Designing a nanobody against a T5 Orf172 domain protein

The starting design is a 112-residue nanobody, modelled against a bacteriophage T5 Orf172 DNA-binding domain-containing protein from Betaproteobacteria. Every structure and outcome here is a computed prediction, and none comes from an experiment.

Target sequence: MNIGSGQFVYMAMMQDSPYLVKIGHSHNPIDRERSLFDAGVPEPYHMLHVWEVHDMLHVEKGVIHPWLERFRNIYRKEIFHLDAIYPDLIDPEIWDSINGLNLANKLSGAIDDYLKQRNIAYQRVWYNDLERYDAAIQEQKKSS

Starting nanobody: EVQLVESGGGLVQAGGSLRLSCVASGIINGLRYMAWYRQPPGNERDWVATIIFGTTKYADSVKGRFTVSRDNAKNTLYLQMNSLEPEDTATYYCWDILQDIWGQGTLVTVSS

Here is the predicted structure of the unmutated complex.
């Protein structure tokens, strides 16, 4: 089911920090991906998982962040430690980047389950759909 | 539902070339987190190449001979294999790392 809210919660990762994920919100995750590269960020964030929800601020700050509080980075409040959440699932025989992607995928499923448990409607959103969404918004800006 | 289907395998003479295809349906990540693995007869799966975050990496045994590419419009990942050697004989698999989904594989046989 397409919620159609234009409100998204996202999980993003930097390639060289594979055990850290950012959980944030945006009206346009592709635009947010572009804008997250600023001074003090050593490389781009990449969107891994996106949920369309009815109230992105509540879902991020009132539901997911408090639920994951003990795994929150002490300096960057939107950053969470996958290696603290799933310390026993790290396979030392594979690359950290692959481990990080596997753990992020595991957490995304746990987020799905938690949102269902809380009776929060959501829809997982595909990256190519997000790209089309962004393109439509950019085209409207040119036409106005 | 995500599905990956490999094709393009077959019998080829040493020194020859093949291009493998991995056609994906239902991709969440736009082919950004993909890998190629191969399983030689009677052996474990070995890593061949990876695309993660737009960076491509290759196993030492295939560097300079194999090239990974993507066609996002066709939802297809490619493995171009040049200068093939009998040691490249294997079933080749594509893997969606983020979804943890494997294809069924395509057999490549390189004759001497």
């Amino acid at each position: 089911m397409n919620i159609g809210s234009g409100q998204f919660v996202y999980m993003a990762m930097m390639q060289d920090s594979p055990y850290l994920v950012k959980i944030g919100h945006s009206h346009n995750p592709i635009d947010r991906e572009r804008s997250l590269f600023d001074a003090g960020v050593p490389e781009p964030y990449h969107m891994l998982h996106v949920w369309e929800v009815h109230d992105m601020l509540h879902v991020e700050k009132g539901v997911i962040h408090p639920w994951l509080e003990r795994f929150r980075n002490i300096y960057r409040k939107e950053i969470f430690h996958l290696d603290a959440i799933y310390p026993d699932l790290i396979d030392p025989e594979i690359w950290d980047s692959i481990n990080g992607l596997n753990l992020a995928n595991k957490l995304s499923g746990a987020i799905d389950d938690y949102l269902k448990q809380r009776n929060i409607a959501y829809q997982r959103v595909w990256y190519n759909d997000l790209e089309r969404y962004d393109a439509a918004i950019q085209e409207q800006k040119k036409s106005s | 539902e995500v599905q990956l289907v490999e094709s393009g395998g077959g019998l080829v003479q040493a020194g020859g070339s093949l291009r493998l295809s991995c056609v994906a349906s239902g991709i969440i990540n736009g082919l950004r987190y993909m890998a190629w693995y191969r399983q030689p007869p009677g052996n474990e799966r070995d890593w061949v190449a990876t695309i993660i975050f737009g960076t491509t990496k290759y196993a030492d045994s295939v560097k300079g001979r194999f090239t990974v590419s993507r066609d996002n419009a066709k939802n297809t990942l490619y493995l171009q294999m040049n200068s093939l050697e009998p040691e490249d004989t294997a079933t080749y698999y594509c893997w969606d790392i983020l979804q943890d989904i494997w294809g069924q594989g395509t057999l490549v046989t390189v004759s001497s």

Numbering runs sequentially along each chain, without an antibody scheme. In the binder's CDR1, R32 forms a salt bridge with target E33, hydrogen-bonds to the backbone of target M47 and lies against target Y127, while binder Y33 rests on target L48 and L101. Framework W47 joins T50 and K57 of CDR2 against target W95. Also in CDR2, I52 meets target L101, and F53 covers target M13, Q15 and H46. In CDR3, I97 touches target L101, while L98 lies against target L48 and H49 and hydrogen-bonds through its backbone to target N105.

Each design makes one replacement in the binder and is compared with the baseline, the best design so far.

1. Q: What does L98R do to the predicted strength of the complex? A: It weakens it. In the baseline, this CDR3 leucine sits against target L48 and H49. With arginine, the binder cannot be placed reliably, so the new contacts are unknown. A long, charged side chain is probably a poor substitute for leucine's nonpolar fit.

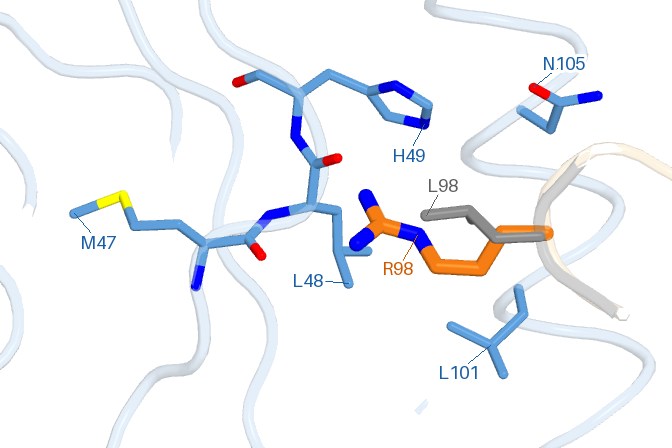
L98R laid onto the baseline pose near target L48, H49 and N105, with the old side chain gray, the new one orange and target residues blue. The close-ups each come from a single predicted structure, whose polar contacts are dashed; the text follows the consensus of the predictions, so the two can differ.

2. Q: Is complex formation predicted to be favoured or disfavoured by G26A? A: Neither. This CDR1 position makes no lasting contact with the target as glycine or alanine. Elsewhere, binder I27 gains contact with target N128 and binder R32 loses its salt bridge, with little net effect. G26 stays.

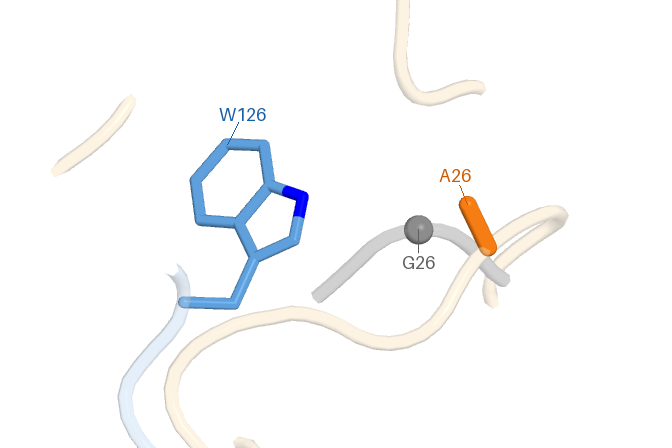
G26A shown with target W126.

3. Q: So if I introduce I97K, does predicted binding go down? A: Yes, it drops. Isoleucine in CDR3 rests against L101 on a target helix, whereas the lysine design has no dependable pose. A likely reason is that a charged group gives up favourable contact with water when it approaches a hydrophobic surface. I97 stays.

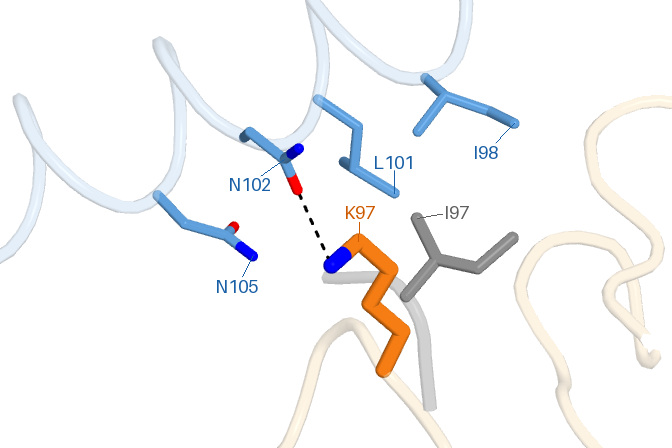
I97K beside target I98, L101, N102 and N105.

4. Q: What does N29W do to the modelled strength of the complex? A: Nothing notable. The CDR1 asparagine only grazes target L48 and Y127. Tryptophan offers far more surface, but this design's pose is uncertain, so we cannot tell whether the ring finds a partner. The baseline stands.

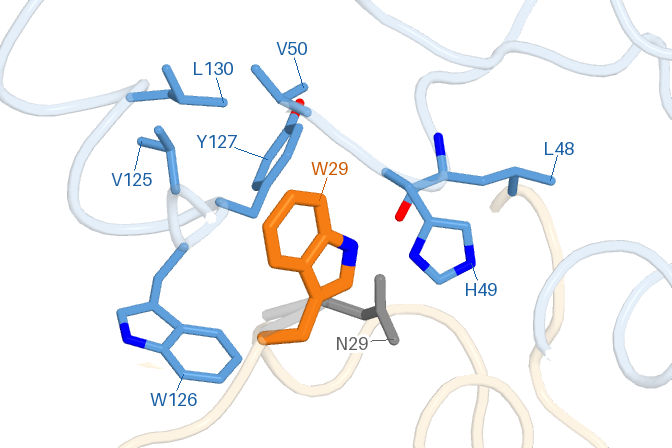
N29W with target L48, H49, W126 and Y127.

5. Q: Does R32G favour or disfavour complex formation in the model? A: Neither; it is essentially unaffected. Glycine gives up the salt bridge to target E33, the hydrogen bond to target M47 and the contact with target Y127, and makes no stable contact of its own. The contacts do not explain why this costs so little, though exposed salt bridges often contribute little because water competes for both charges. R32 remains.

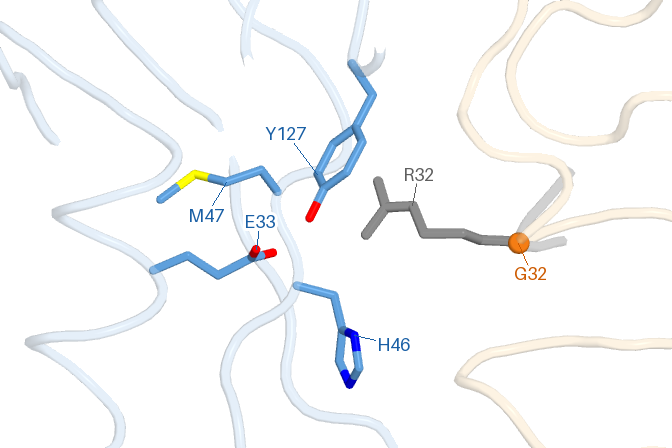
R32G near target E33, H46, M47 and Y127.

6. Q: If I introduce F53K, is binding expected to go down? A: Yes, it falls. The CDR2 phenylalanine spreads across target M13, Q15 and H46, and with lysine the model finds no convincing placement. A flexible, charged chain presumably cannot stand in for that flat, nonpolar ring. The baseline keeps F53.

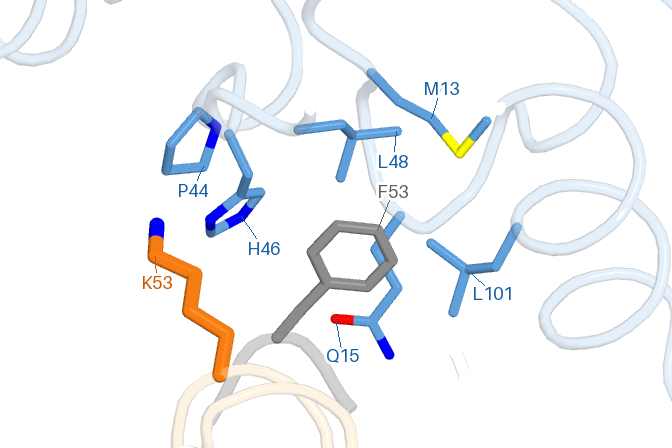
F53K laid onto the baseline pose, with target M13, Q15, H46 and L101.

7. Q: What does G26F do to the computed strength of the complex? A: Very little. Where glycine has no regular partner, phenylalanine just brushes target W126. Together with the alanine result, this suggests a position too peripheral for added bulk to matter. G26 stays again.

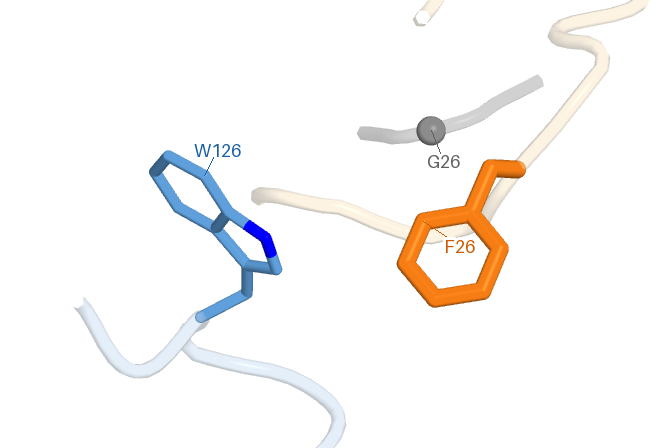
G26F alongside target W126.

8. Q: Is complex formation favoured or disfavoured by I27Y, according to the prediction? A: Neither. The CDR1 isoleucine skims target W126, and tyrosine makes fuller contact with it. Aromatic rings often pair well, but here the closer contact brings no clear benefit, and I27 is retained.

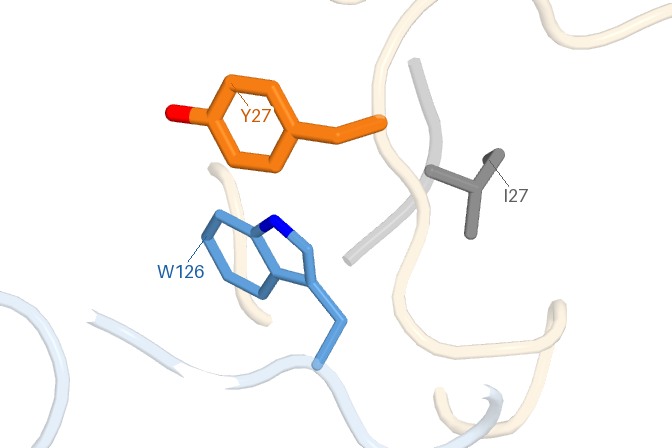
I27Y with target W126, the baseline binder laid onto the new pose.

9. Q: So if I introduce R32L, does modelled binding go down? A: No, it holds steady, although the pose is too uncertain to read. Leucine cannot supply arginine's salt bridge to target E33 or its side-chain hydrogen bonding. As with glycine, the result suggests that this baseline depends little on those interactions. It keeps R32.

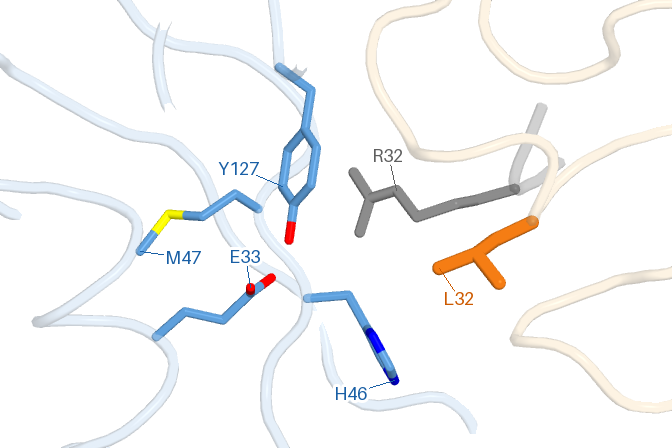
R32L among target E33, H46, M47 and Y127.

10. Q: What does F53Y do to the predicted strength of the complex? A: It weakens it. Tyrosine adds only a hydroxyl to the ring that covers target M13, Q15 and H46, yet no reliable pose emerges. The hydroxyl may lack room or a hydrogen-bond partner. Both lysine and tyrosine put a polar tip here, which suggests that the site prefers a wholly nonpolar side chain. F53 stays.

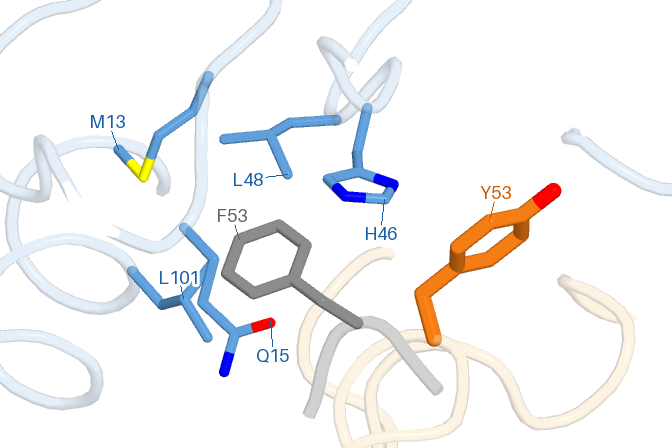
F53Y near target M13, Q15, H46 and L48.

11. Q: Is complex formation expected to be favoured or disfavoured by L98T? A: Disfavoured. Leucine reaches target L48 and H49, while the threonine design cannot be positioned with confidence. Threonine is shorter and more polar, and arginine is longer and charged, so their shared decline points to a need for leucine's shape and hydrophobicity. L98 is kept.

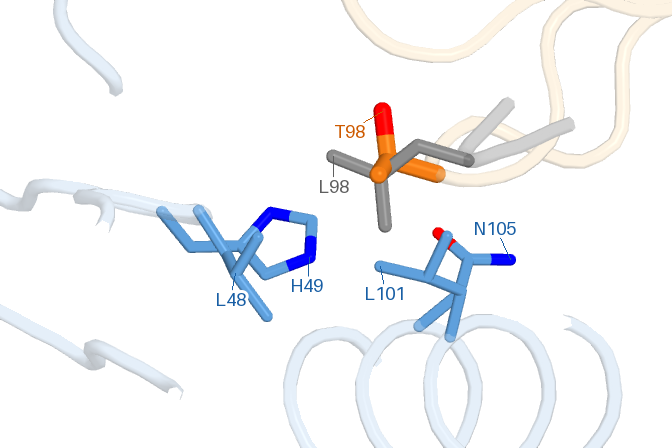
L98T beside target L48, H49, L101 and N105.

12. Q: If I introduce K57G, does computed binding go down? A: No, it stays level. The CDR2 lysine lies along target W95, which glycine scarcely reaches. Meanwhile, the backbone of binder I97 gains a hydrogen bond to target N105, and binder R32 loses its salt bridge. Either these changes offset one another or each matters little. The baseline is unchanged.

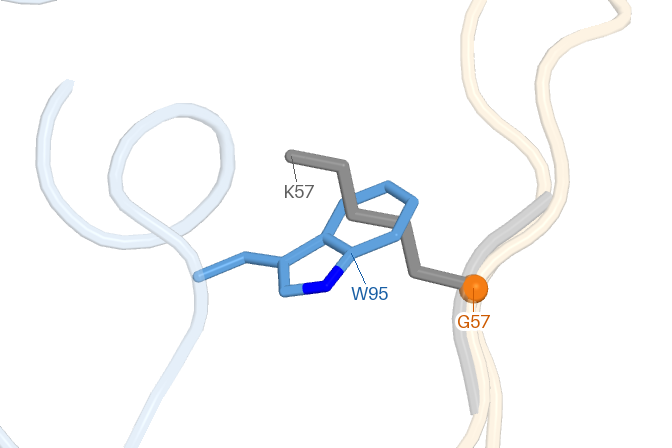
K57G with target W95, the baseline binder laid onto the new pose.

13. Q: What does Y33F do to the modelled strength of the complex? A: It strengthens it. Both rings rest against target L48 and L101 from this CDR1 position, so the partners stay the same. Removing the hydroxyl plausibly spares the cost of burying a polar group against leucines. Binder N29 also gains a hydrogen bond to the backbone of target Y127, which may contribute. Y33F enters the baseline.

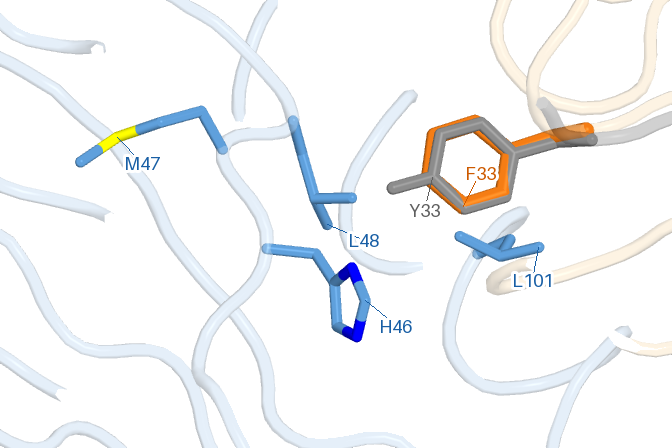
Y33F with target H46, M47, L48 and L101.

14. Q: Is complex formation predicted to be favoured or disfavoured by T50M? A: Favoured. In CDR2, threonine touches target W95, while methionine keeps that contact and extends to target I98. Its longer, flexible, nonpolar chain probably fills this hydrophobic patch better. Elsewhere, binder I97 gains a backbone hydrogen bond to target N105, and binder L98 loses contact with target H49. The baseline now carries Y33F and T50M.

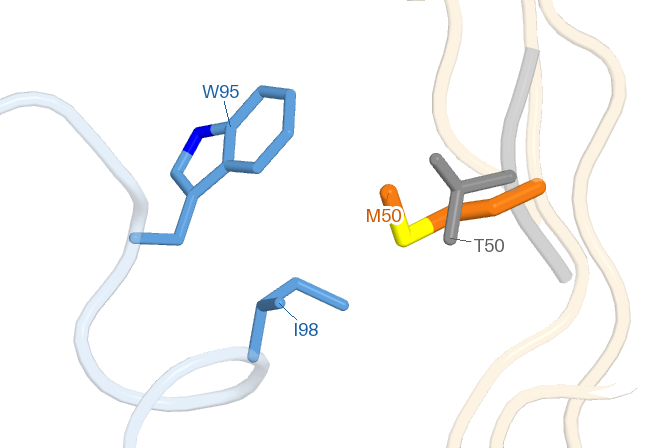
T50M beside target W95 and I98.

15. Q: So if I introduce R32W, does predicted binding go down? A: Yes, it drops. In this baseline, arginine hydrogen-bonds to the backbone of target M47 and lies against target Y127. Tryptophan trades these for contact with target H46. In CDR2, I52, F53 and K57 gain contact with target I98, M14 and W95 respectively, but F53 leaves target L101, and binder G30 loses its backbone hydrogen bond to target N128. Glycine and leucine are tolerated on the earlier baseline, so the bulky ring shifting the interface is a likelier cause than the loss of arginine alone. R32 stays.

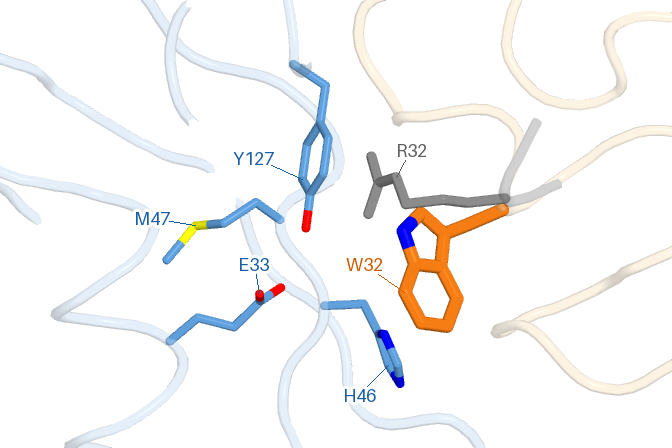
R32W near target E33, H46, M47 and Y127.

16. Q: What does I28E do to the computed strength of the complex? A: It strengthens it greatly. The CDR1 isoleucine makes only glancing contact with target W126, Y127 and N128. Glutamate settles against target W126 and N128, pairs its backbone with those of target Y127 and N128, and makes further hydrogen bonds to N128 through both backbone and side chain. Target N128 lies in a helix, and its polar groups plausibly suit a carboxylate better than a hydrocarbon, letting the loop draw close enough for the backbones to pair. I28E joins the baseline.

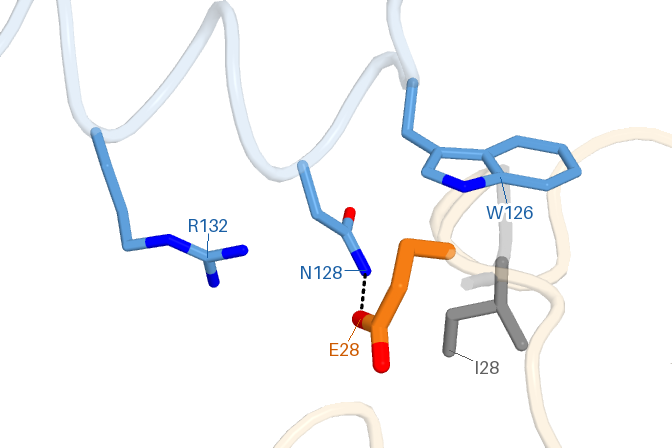
I28E with target W126, N128 and R132.

The best design overall combines I28E, Y33F and T50M. It is predicted to bind far better than the starting nanobody, and its interface is modelled with confidence.

Final nanobody: EVQLVESGGGLVQAGGSLRLSCVASGIENGLRFMAWYRQPPGNERDWVAMIIFGTTKYADSVKGRFTVSRDNAKNTLYLQMNSLEPEDTATYYCWDILQDIWGQGTLVTVSS

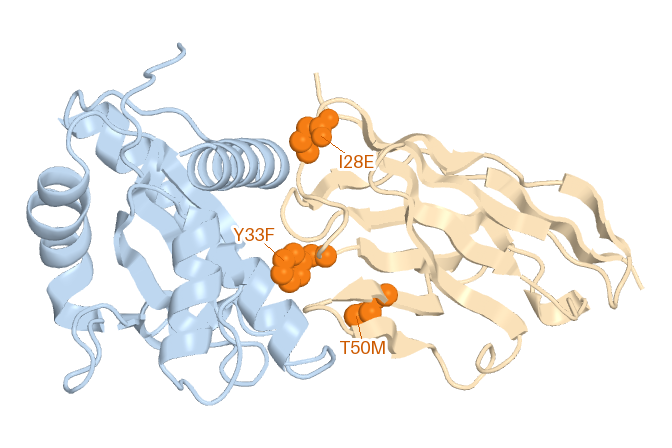
The whole final complex, with the target pale blue, the binder pale orange and the side chains that differ from the start as orange spheres.

So what does this target want from a binder? The predictions favour a hydrophobic centre with a hydrogen-bonded edge. Binder F33, I52, I97 and L98 cover the patch formed by target L48 and L101, and the CDR3 backbone bonds to target N105. Binder F53 lays a plain aromatic ring across target M13, Q15 and H46, and also reaches target L101. A longer nonpolar side chain at binder position 50 spans target W95 and I98, each also contacted by a binder tryptophan. At the edge, glutamate at binder position 28 gives the largest predicted gain, fastening CDR1 to target W126, Y127 and N128.

The predictions argue against positive charge at binder positions 53, 97 and 98, a ring hydroxyl at 33 or 53, a short polar residue at 98 and tryptophan at 32. Larger aromatic side chains at 26, 27 and 29 bring no clear predicted gain, and the starting salt bridge to target E33 appears dispensable.